The starting design was a nanobody modelled against the XRE-family plasmid maintenance system antidote protein from Dyadobacter, sitting on a largely helical patch that it reached with all three CDRs and part of its framework. All structures and changes in binding described here were computed, and none was checked by measurement.

Target sequence: MDALTKLKLTAVPDTEWVKDAEYRQENRYWLRVSGTIALAVLRTLREKGITQREFAGLMGCSPQYISKIVKGSENLTLETICKMEKVLQIKLIETPFSHLHDEKHSSQAGQ

Starting nanobody: EVQLVESGGGLVKPGGSLRLSCAASGFTVRGSTIAWFRQAPGKEREFVSAIIGEDDINYVDSVKGRFTISRDNAKNSLYLQMNSLRAEDTAVYYCAAIARSYGRSPINMYWGQGTLVTVSS

Computed backbone of the complex, before any changes:
Amino acid sequence: MDALTKLKLTAVPDTEWVKDAEYRQENRYWLRVSGTIALAVLRTLREKGITQREFAGLMGCSPQYISKIVKGSENLTLETICKMEKVLQIKLIETPFSHLHDEKHSSQAGQ
Amino acid sequence: EVQLVESGGGLVKPGGSLRLSCAASGFTVRGSTIAWFRQAPGKEREFVSAIIGEDDINYVDSVKGRFTISRDNAKNSLYLQMNSLRAEDTAVYYCAAIARSYGRSPINMYWGQGTLVTVSS
């Protein structure tokens, strides 16, 4: 390895920027989900005229935490997501079987 | 039509008690997000208390231990019991809901007209 190549390897960009890029690449799948949830929440708050401070009160959390959620970078717990759904009366997540408990057995008398 | 109608406001001395009522129509309070907000003169509207869903209850810190939110699903109504009232509790109190109206698709935020609470010597 020549001296020029060693110099290029040691002349790295700002390590904070590189670490941020690696983190986002490694976590891109759940960051995409968090981002789509943030968009849905922001749209709902805007459409319903609910401020982020009011939403924080309804959620029982700080306005600073709501700000993090709506930026789309928070690794949300299922508990937090479900509470947002209850507060806003919207759906934010579902799985292939999310509707199973919503289906009541139709009468089986017809069989 | 969603309607929220507050009542029970009035003049009360510091340390006194008052019970606010909110009669709801056009949606079911059970399972909805229902709440009290208040607005003092010259200030922004602020959160007081809410029931989220079945029984998840939140209070702003300044009223914890003094105010109790409750609902009566049979009467489709929301209540706020206010004890140990202070001058700083003086405000117009608003009932609010995030709900789907009967026969309508989009969920909306609905507000009542408010009821005035004055705490004064």
């Amino acid at each position: 390895m020549d001296a020029l190549t060693k110099l290029k390897l040691t002349a790295v960009p700002d390590t904070e920027w590189v670490k941020d890029a690696e983190y986002r690449q490694e976590n891109r799948y759940w960051l995409r989900v968090s981002g789509t949830i943030a968009l849905a929440v922001l749209r709902t708050l805007r459409e319903k005229g609910i401020t982020q401070r009011e939403f924080a009160g309804l959620m029982g959390c700080s306005p600073q935490y709501i700000s993090k959620i709506v930026k789309g970078s928070e690794n949300l717990t299922l508990e937090t997501i479900c509470k947002m759904e209850k507060v806003l009366q919207i759906k934010l997540i579902e799985t292939p079987f999310s509707h199973l408990h919503d289906e009541k057995h139709s009468s089986q008398a017809g069989q | 039509e969603v309607q929220l109608v507050e009542s029970g406001g009035g003049l009360v001395k510091p340390g006194g008690s008052l019970r606010l009522s909110c009669a709801a129509s056009g949606f079911t309070v059970r399972g909805s997000t229902i709440a009290w907000f208040r607005q003092a003169p010259g200030k922004e509207r602020e959160f007081v208390s809410a029931i989220i869903g079945e029984d998840d209850i939140n209070y702003v810190d300044s009223v914890k231990g003094r105010f109790t939110i409750s609902r009566d699903n049979a009467k489709n109504s929301l209540y706020l019991q206010m004890n140990s009232l202070r001058a700083e509790d003086t405000a117009v109190y608003y009932c609010a809901a995030i709900a789907r109206s009967y026969g309508r698709s989009p969920i909306n935020m609905y507000w009542g007209q408010g009821t005035l609470v004055t705490v004064s010597s």

Numbering ran sequentially along each chain, without an antibody scheme. In the binder's framework, F37 and F47 lay against target L58, and R45 formed a salt bridge with target E54. CDR1 hydrogen-bonded to target K86, V87 and Q89, while CDR2 paired an acidic side chain with target K83 and K86. CDR3 spread hydrophobic side chains over target K48, I50 and the stretch from V87 to Q89. This design was the first reference, meaning the best so far, against which the next mutant was compared.

The first mutant was G31I/D56E/P106R. Binder G31 had hydrogen-bonded through its backbone to target Q89, D56 had formed salt bridges with target K83 and K86, and P106 had no lasting partner. Set against the reference, its predicted binding was superior, and all three substitutions were kept. I31 retained the backbone bond and R106 stayed free, while binder T33 stopped packing against target V87. E56 kept the salt bridges and also leaned on target K83. Glutamate's extra reach may have suited the lysines, though its effect was not isolated.

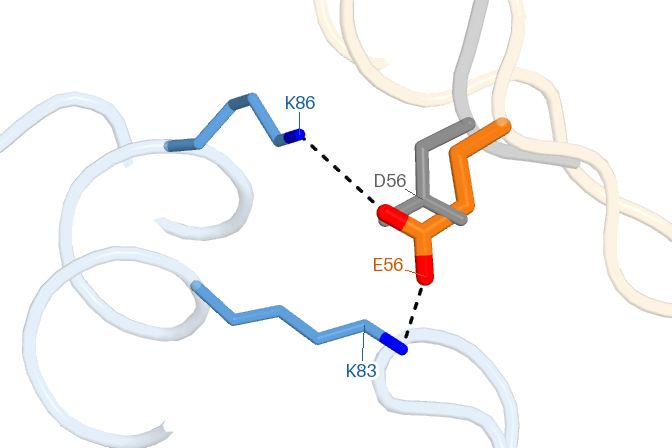
D56E beside target K83 and K86, with the old side chain in gray, the new one in orange and target residues in blue. These views use one predicted model apiece and draw its polar contacts as dashes; the text follows the consensus of the predictions, so the two can differ.

S32T/N58R/N108H replaced binder N58, which hydrogen-bonded to the backbone of target L58, along with S32 and N108, which grazed target Q89 and K48 respectively. The change greatly decreased predicted affinity, and no reliable placement emerged. Arginine may have been too long for the backbone bond and unwelcome near target K83, but the other substitutions could have contributed.

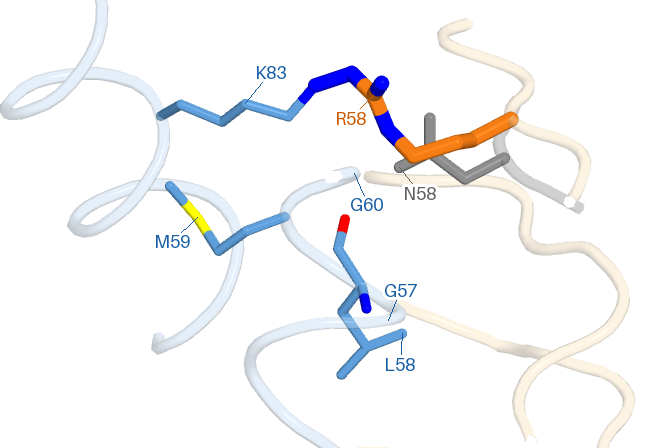
N58R with target G57, L58, M59, G60 and K83.

N108S shortened a CDR3 residue that only brushed target K48. With it, predicted binding improved, and this mutant became the reference. S108 made no persistent contact, but binder R45 gained a hydrogen bond to the backbone of target G49. The benefit was presumably indirect, perhaps a small adjustment in how the nanobody sat.

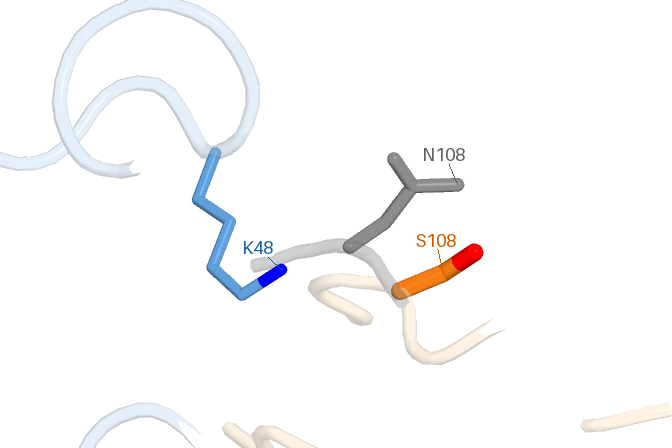
N108S beside target K48.

N58Y put an aromatic ring in place of the CDR2 asparagine that bonded to the backbone of target L58 and rested against target G60. It probably impaired binding severely, according to the prediction, which left the pose uncertain. This single substitution suggested that a compact polar group fitted against the target backbone where a long or bulky one could not.

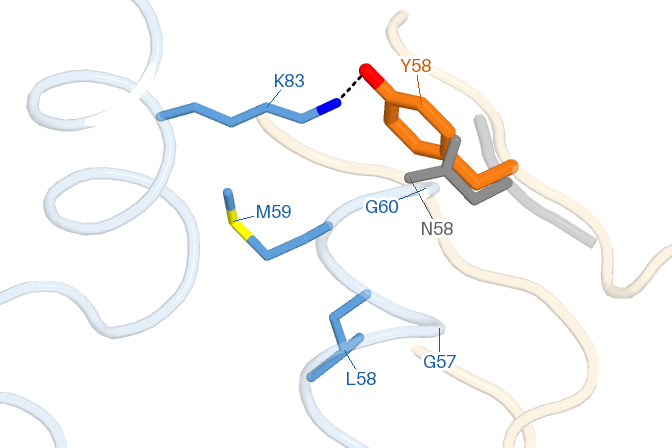
N58Y near target G57 through G60 and K83.

I98L/I107M altered CDR3, where binder I98 touched target K48, I50, L88 and Q89, and I107 touched target Q89. Compared with the reference, modelled binding was far inferior, and the complex had no dependable geometry. Both residues stayed hydrophobic, so shape was the likelier issue: leucine branches farther from the backbone than isoleucine does, and methionine is longer.

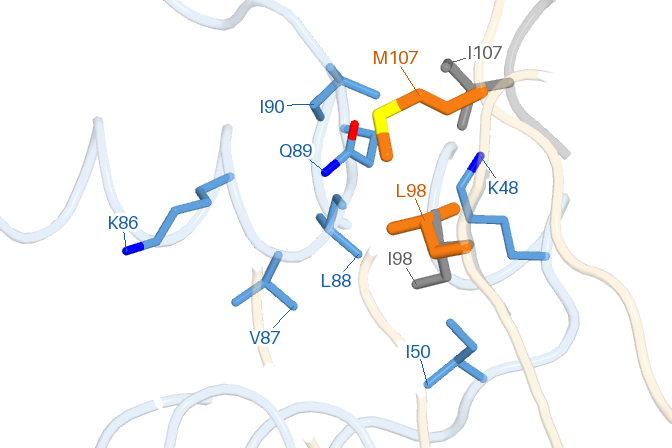
I98L/I107M laid onto the reference pose, with target K48, I50 and K86 through I90.

I52W enlarged the CDR2 side chain lying against target K86 and V87. The substitution sharply lowered computed affinity. No trustworthy pose was available to inspect, but the indole ring plausibly needed more room than this helical surface offered.

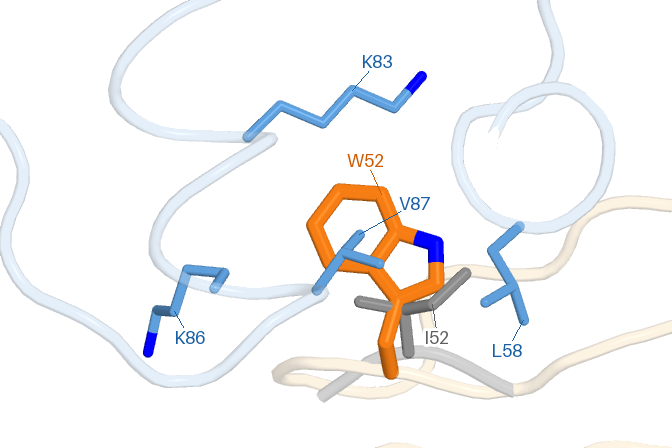
I52W with target L58, K83, K86 and V87.

E56D/I98L/I107M combined the earlier CDR3 pair, at the isoleucines covering target K48, I50, L88 and Q89, with a shortening of binder E56, whose packing and salt bridge now involved target K83 alone. With these substitutions, predicted binding weakened greatly, and the placement was again unresolved. The CDR3 pair had already done as much without E56D, so little could be inferred about the aspartate.

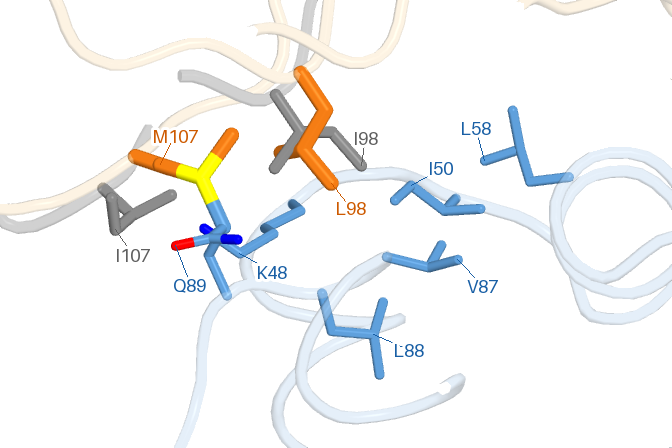
I98L and I107M among target K48, I50, L58, V87, L88 and Q89.

A35R/A50L/E56K enlarged two binder alanines that skimmed target L58 and reversed the charge paired with target K83. The combination was expected to impair binding heavily and gave no credible pose. Lysine facing lysine would be repulsive, and the larger residues may have crowded target L58, with arginine also bringing charge to a nonpolar spot. These possibilities could not be separated.

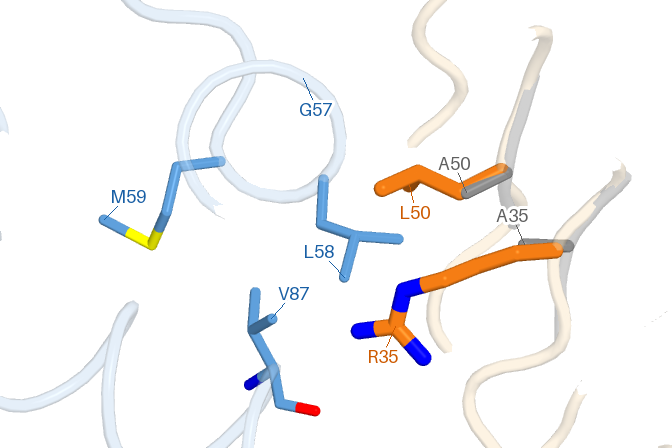
A35R and A50L laid onto the reference pose, with target G57, L58, M59 and V87.

M109E put an acid where the CDR3 methionine lay across target K48 and I50. Its predicted binding fell far below that of the reference, and the nanobody could not be placed with confidence. Although a nearby lysine might seem to invite a salt bridge, methionine had probably been covering that lysine's hydrocarbon stem and the adjacent isoleucine, a poor setting for a carboxylate.

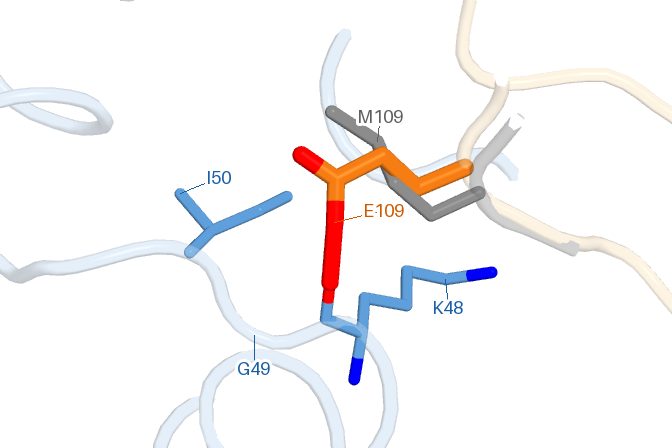
M109E beside target K48, G49 and I50.

T33S removed a methyl group from the CDR1 threonine that hydrogen-bonded to the backbone of target K86 and V87. The change cut modelled affinity steeply and left the binding mode undetermined. Serine still had a hydroxyl, so threonine's branch may have served to hold that group in the orientation the bonds required.

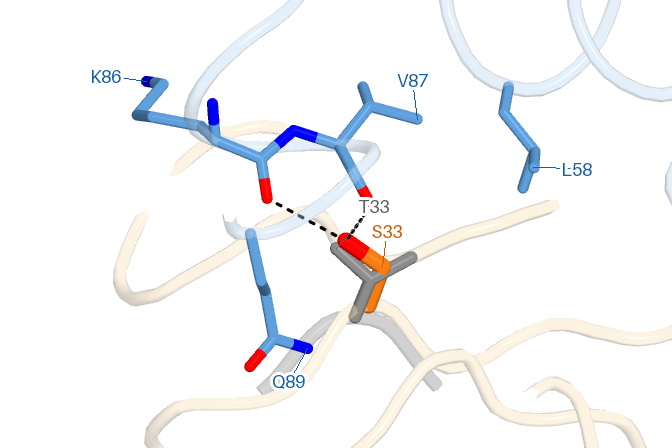
T33S with target L58, K86, V87 and Q89.

S32R/E56D changed the binder serine at the edge of target Q89 and the glutamate paired with target K83. With this pair, computed binding weakened substantially. R32 settled against target Q89, and D56 kept the salt bridge but not the packing. Binder R45 also lost its bond to target G49, and binder I98 its contact with target K48. The shorter acid, the larger CDR1 residue or both may have shifted the wider interface.

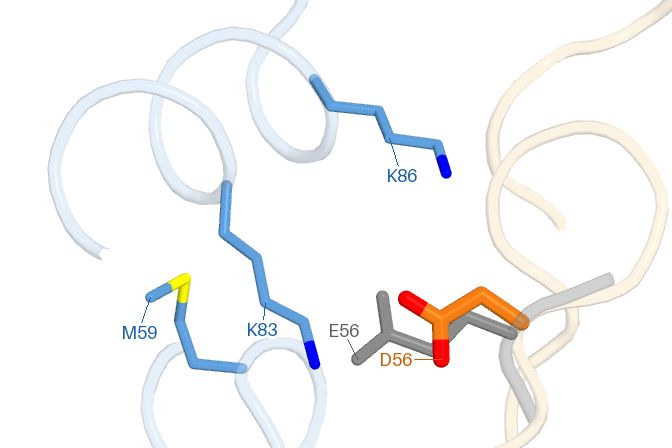
E56D near target M59, K83 and K86.

I107W/M109D placed a large ring at binder I107, which rested on target Q89, and a short acid at M109, which spanned target K48 and I50. The pair was predicted to impair binding severely, and no convincing arrangement of the complex appeared. As with glutamate, an acid at 109 probably gave up useful nonpolar contact. Whether the tryptophan added to the loss could not be told.

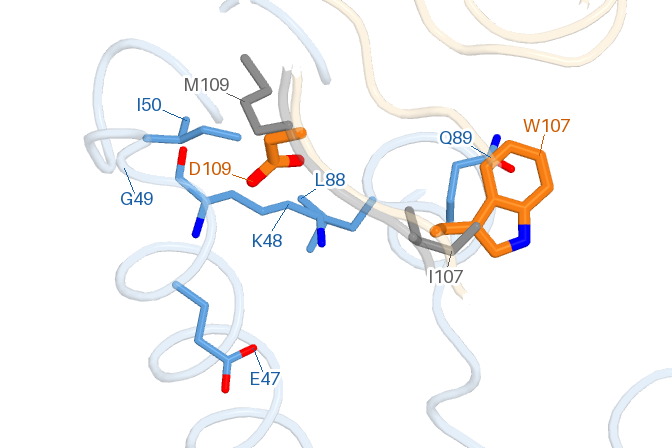
I107W/M109D laid onto the reference pose, with target E47 through I50, L88 and Q89.

S32Y/M109W introduced aromatics at binder S32, marginally in contact with target Q89, and M109, which covered target K48 and I50. Set against the reference, its modelled binding was much poorer. Y32 met target Q89, W109 kept methionine's partners, and both W109 and binder I52 reached target L58. However, binder T33 lost its bonds to the target backbone, and binder I98 left target K48. The added bulk seemed to have gained packing at the expense of more valuable interactions.

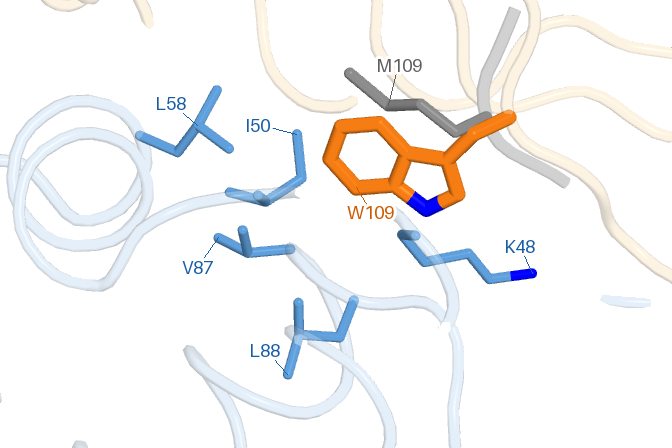
M109W with target K48, I50, L58, V87 and L88.

A35I/I107A enlarged the CDR1 alanine that skimmed target L58 and trimmed the CDR3 isoleucine lying on target Q89. The change increased predicted affinity, and both substitutions entered the reference. I35 packed against target L58, while A107 still touched target Q89 and bonded through its backbone to target K48. Binder R100 gained hydrogen bonds to target Q89 and binder F47 reached target E54, although binder F37 left target L58 and binder N58 left target G60. Filling space at 35 and freeing it at 107 may have let the nanobody sit more snugly, but neither substitution was tested alone.

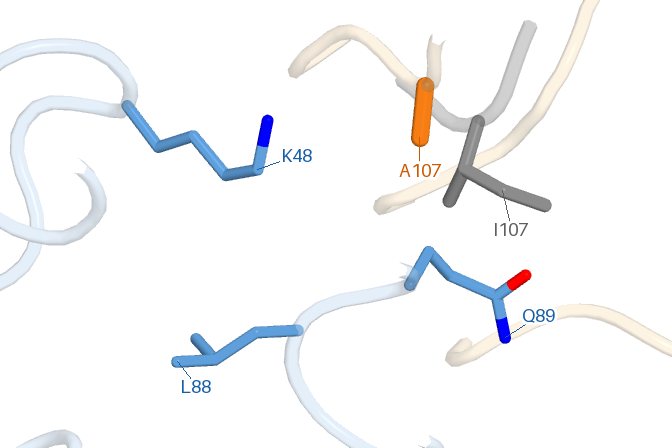
I107A beside target K48, L88 and Q89.

M109S exchanged the binder methionine over target K48 and I50 for a small polar residue. With it, computed binding weakened. S109 still touched target K48 and hydrogen-bonded to its backbone, and binder E56 regained a salt bridge with target K86. Serine did not reach target I50, however, and the new polar contacts apparently did not make up for that loss.

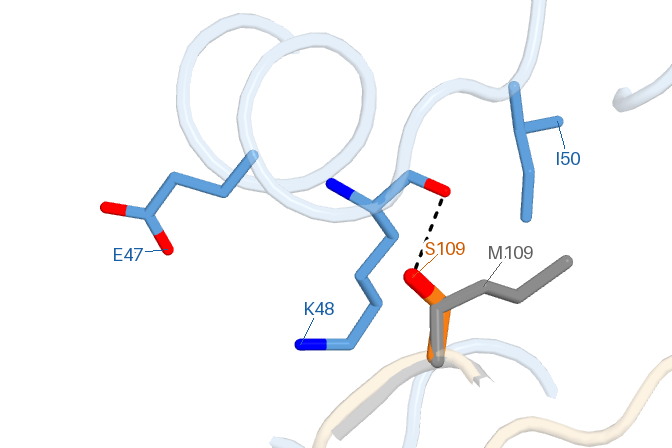
M109S with target E47, K48 and I50.

I35F/I98L replaced binder I35, which lay against target L58, and I98, which touched target K48, I50, L88 and Q89. It was predicted to impair binding greatly. F35 stayed on target L58, but L98 no longer met target Q89. Binder F47 lost target E54 and binder M109 lost target I50, while binder R45 and N58 gained packing on target E54 and G60 respectively. The ring may have displaced its neighbours, or leucine may have fitted poorly. Every mutant carrying I98L fared far worse, though none carried it alone.

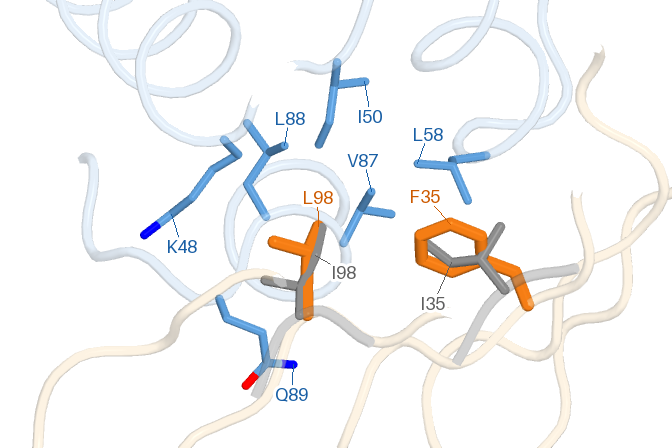
I35F/I98L among target K48, I50, L58, V87, L88 and Q89.

The best design of the series was G31I/A35I/D56E/P106R/I107A/N108S. It was predicted to bind far better than the starting nanobody, and its interface was modelled with confidence.

Final nanobody: EVQLVESGGGLVKPGGSLRLSCAASGFTVRISTIIWFRQAPGKEREFVSAIIGEDEINYVDSVKGRFTISRDNAKNSLYLQMNSLRAEDTAVYYCAAIARSYGRSRASMYWGQGTLVTVSS

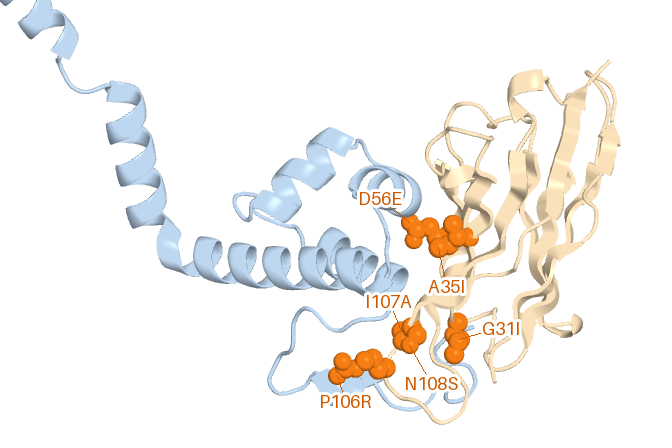
The whole final complex, with the target in pale blue, the binder in pale orange and side chains differing from the start as orange spheres.

Overall, the predictions favored a closely fitted nonpolar core: binder I35 and F47 on target L58, I52 on target K86 and V87, I98 across target K48, I50, L88 and Q89, and M109 over target K48 and I50. Around it, the favored design had compact polar residues, binder T33 and N58, bonding to the target backbone, and binder R100 bonding to target Q89. Its charges were complementary, with binder E56 facing target K83, and binder R45, alongside F37, facing target E54. Small residues were preferred at binder 108 and, together with I35, at 107.

The predictions argued against bulky rings at binder 52 and 58, serine at 33, and an acid or small polar residue at 109. With evidence only from combinations, they also disfavored larger residues at binder 32, arginine or phenylalanine at 35, aspartate or lysine at 56, leucine at 98, and added bulk at 107 or 109. Extra contact seemed worthwhile only when it left the backbone hydrogen bonds and the CDR3 packing in place.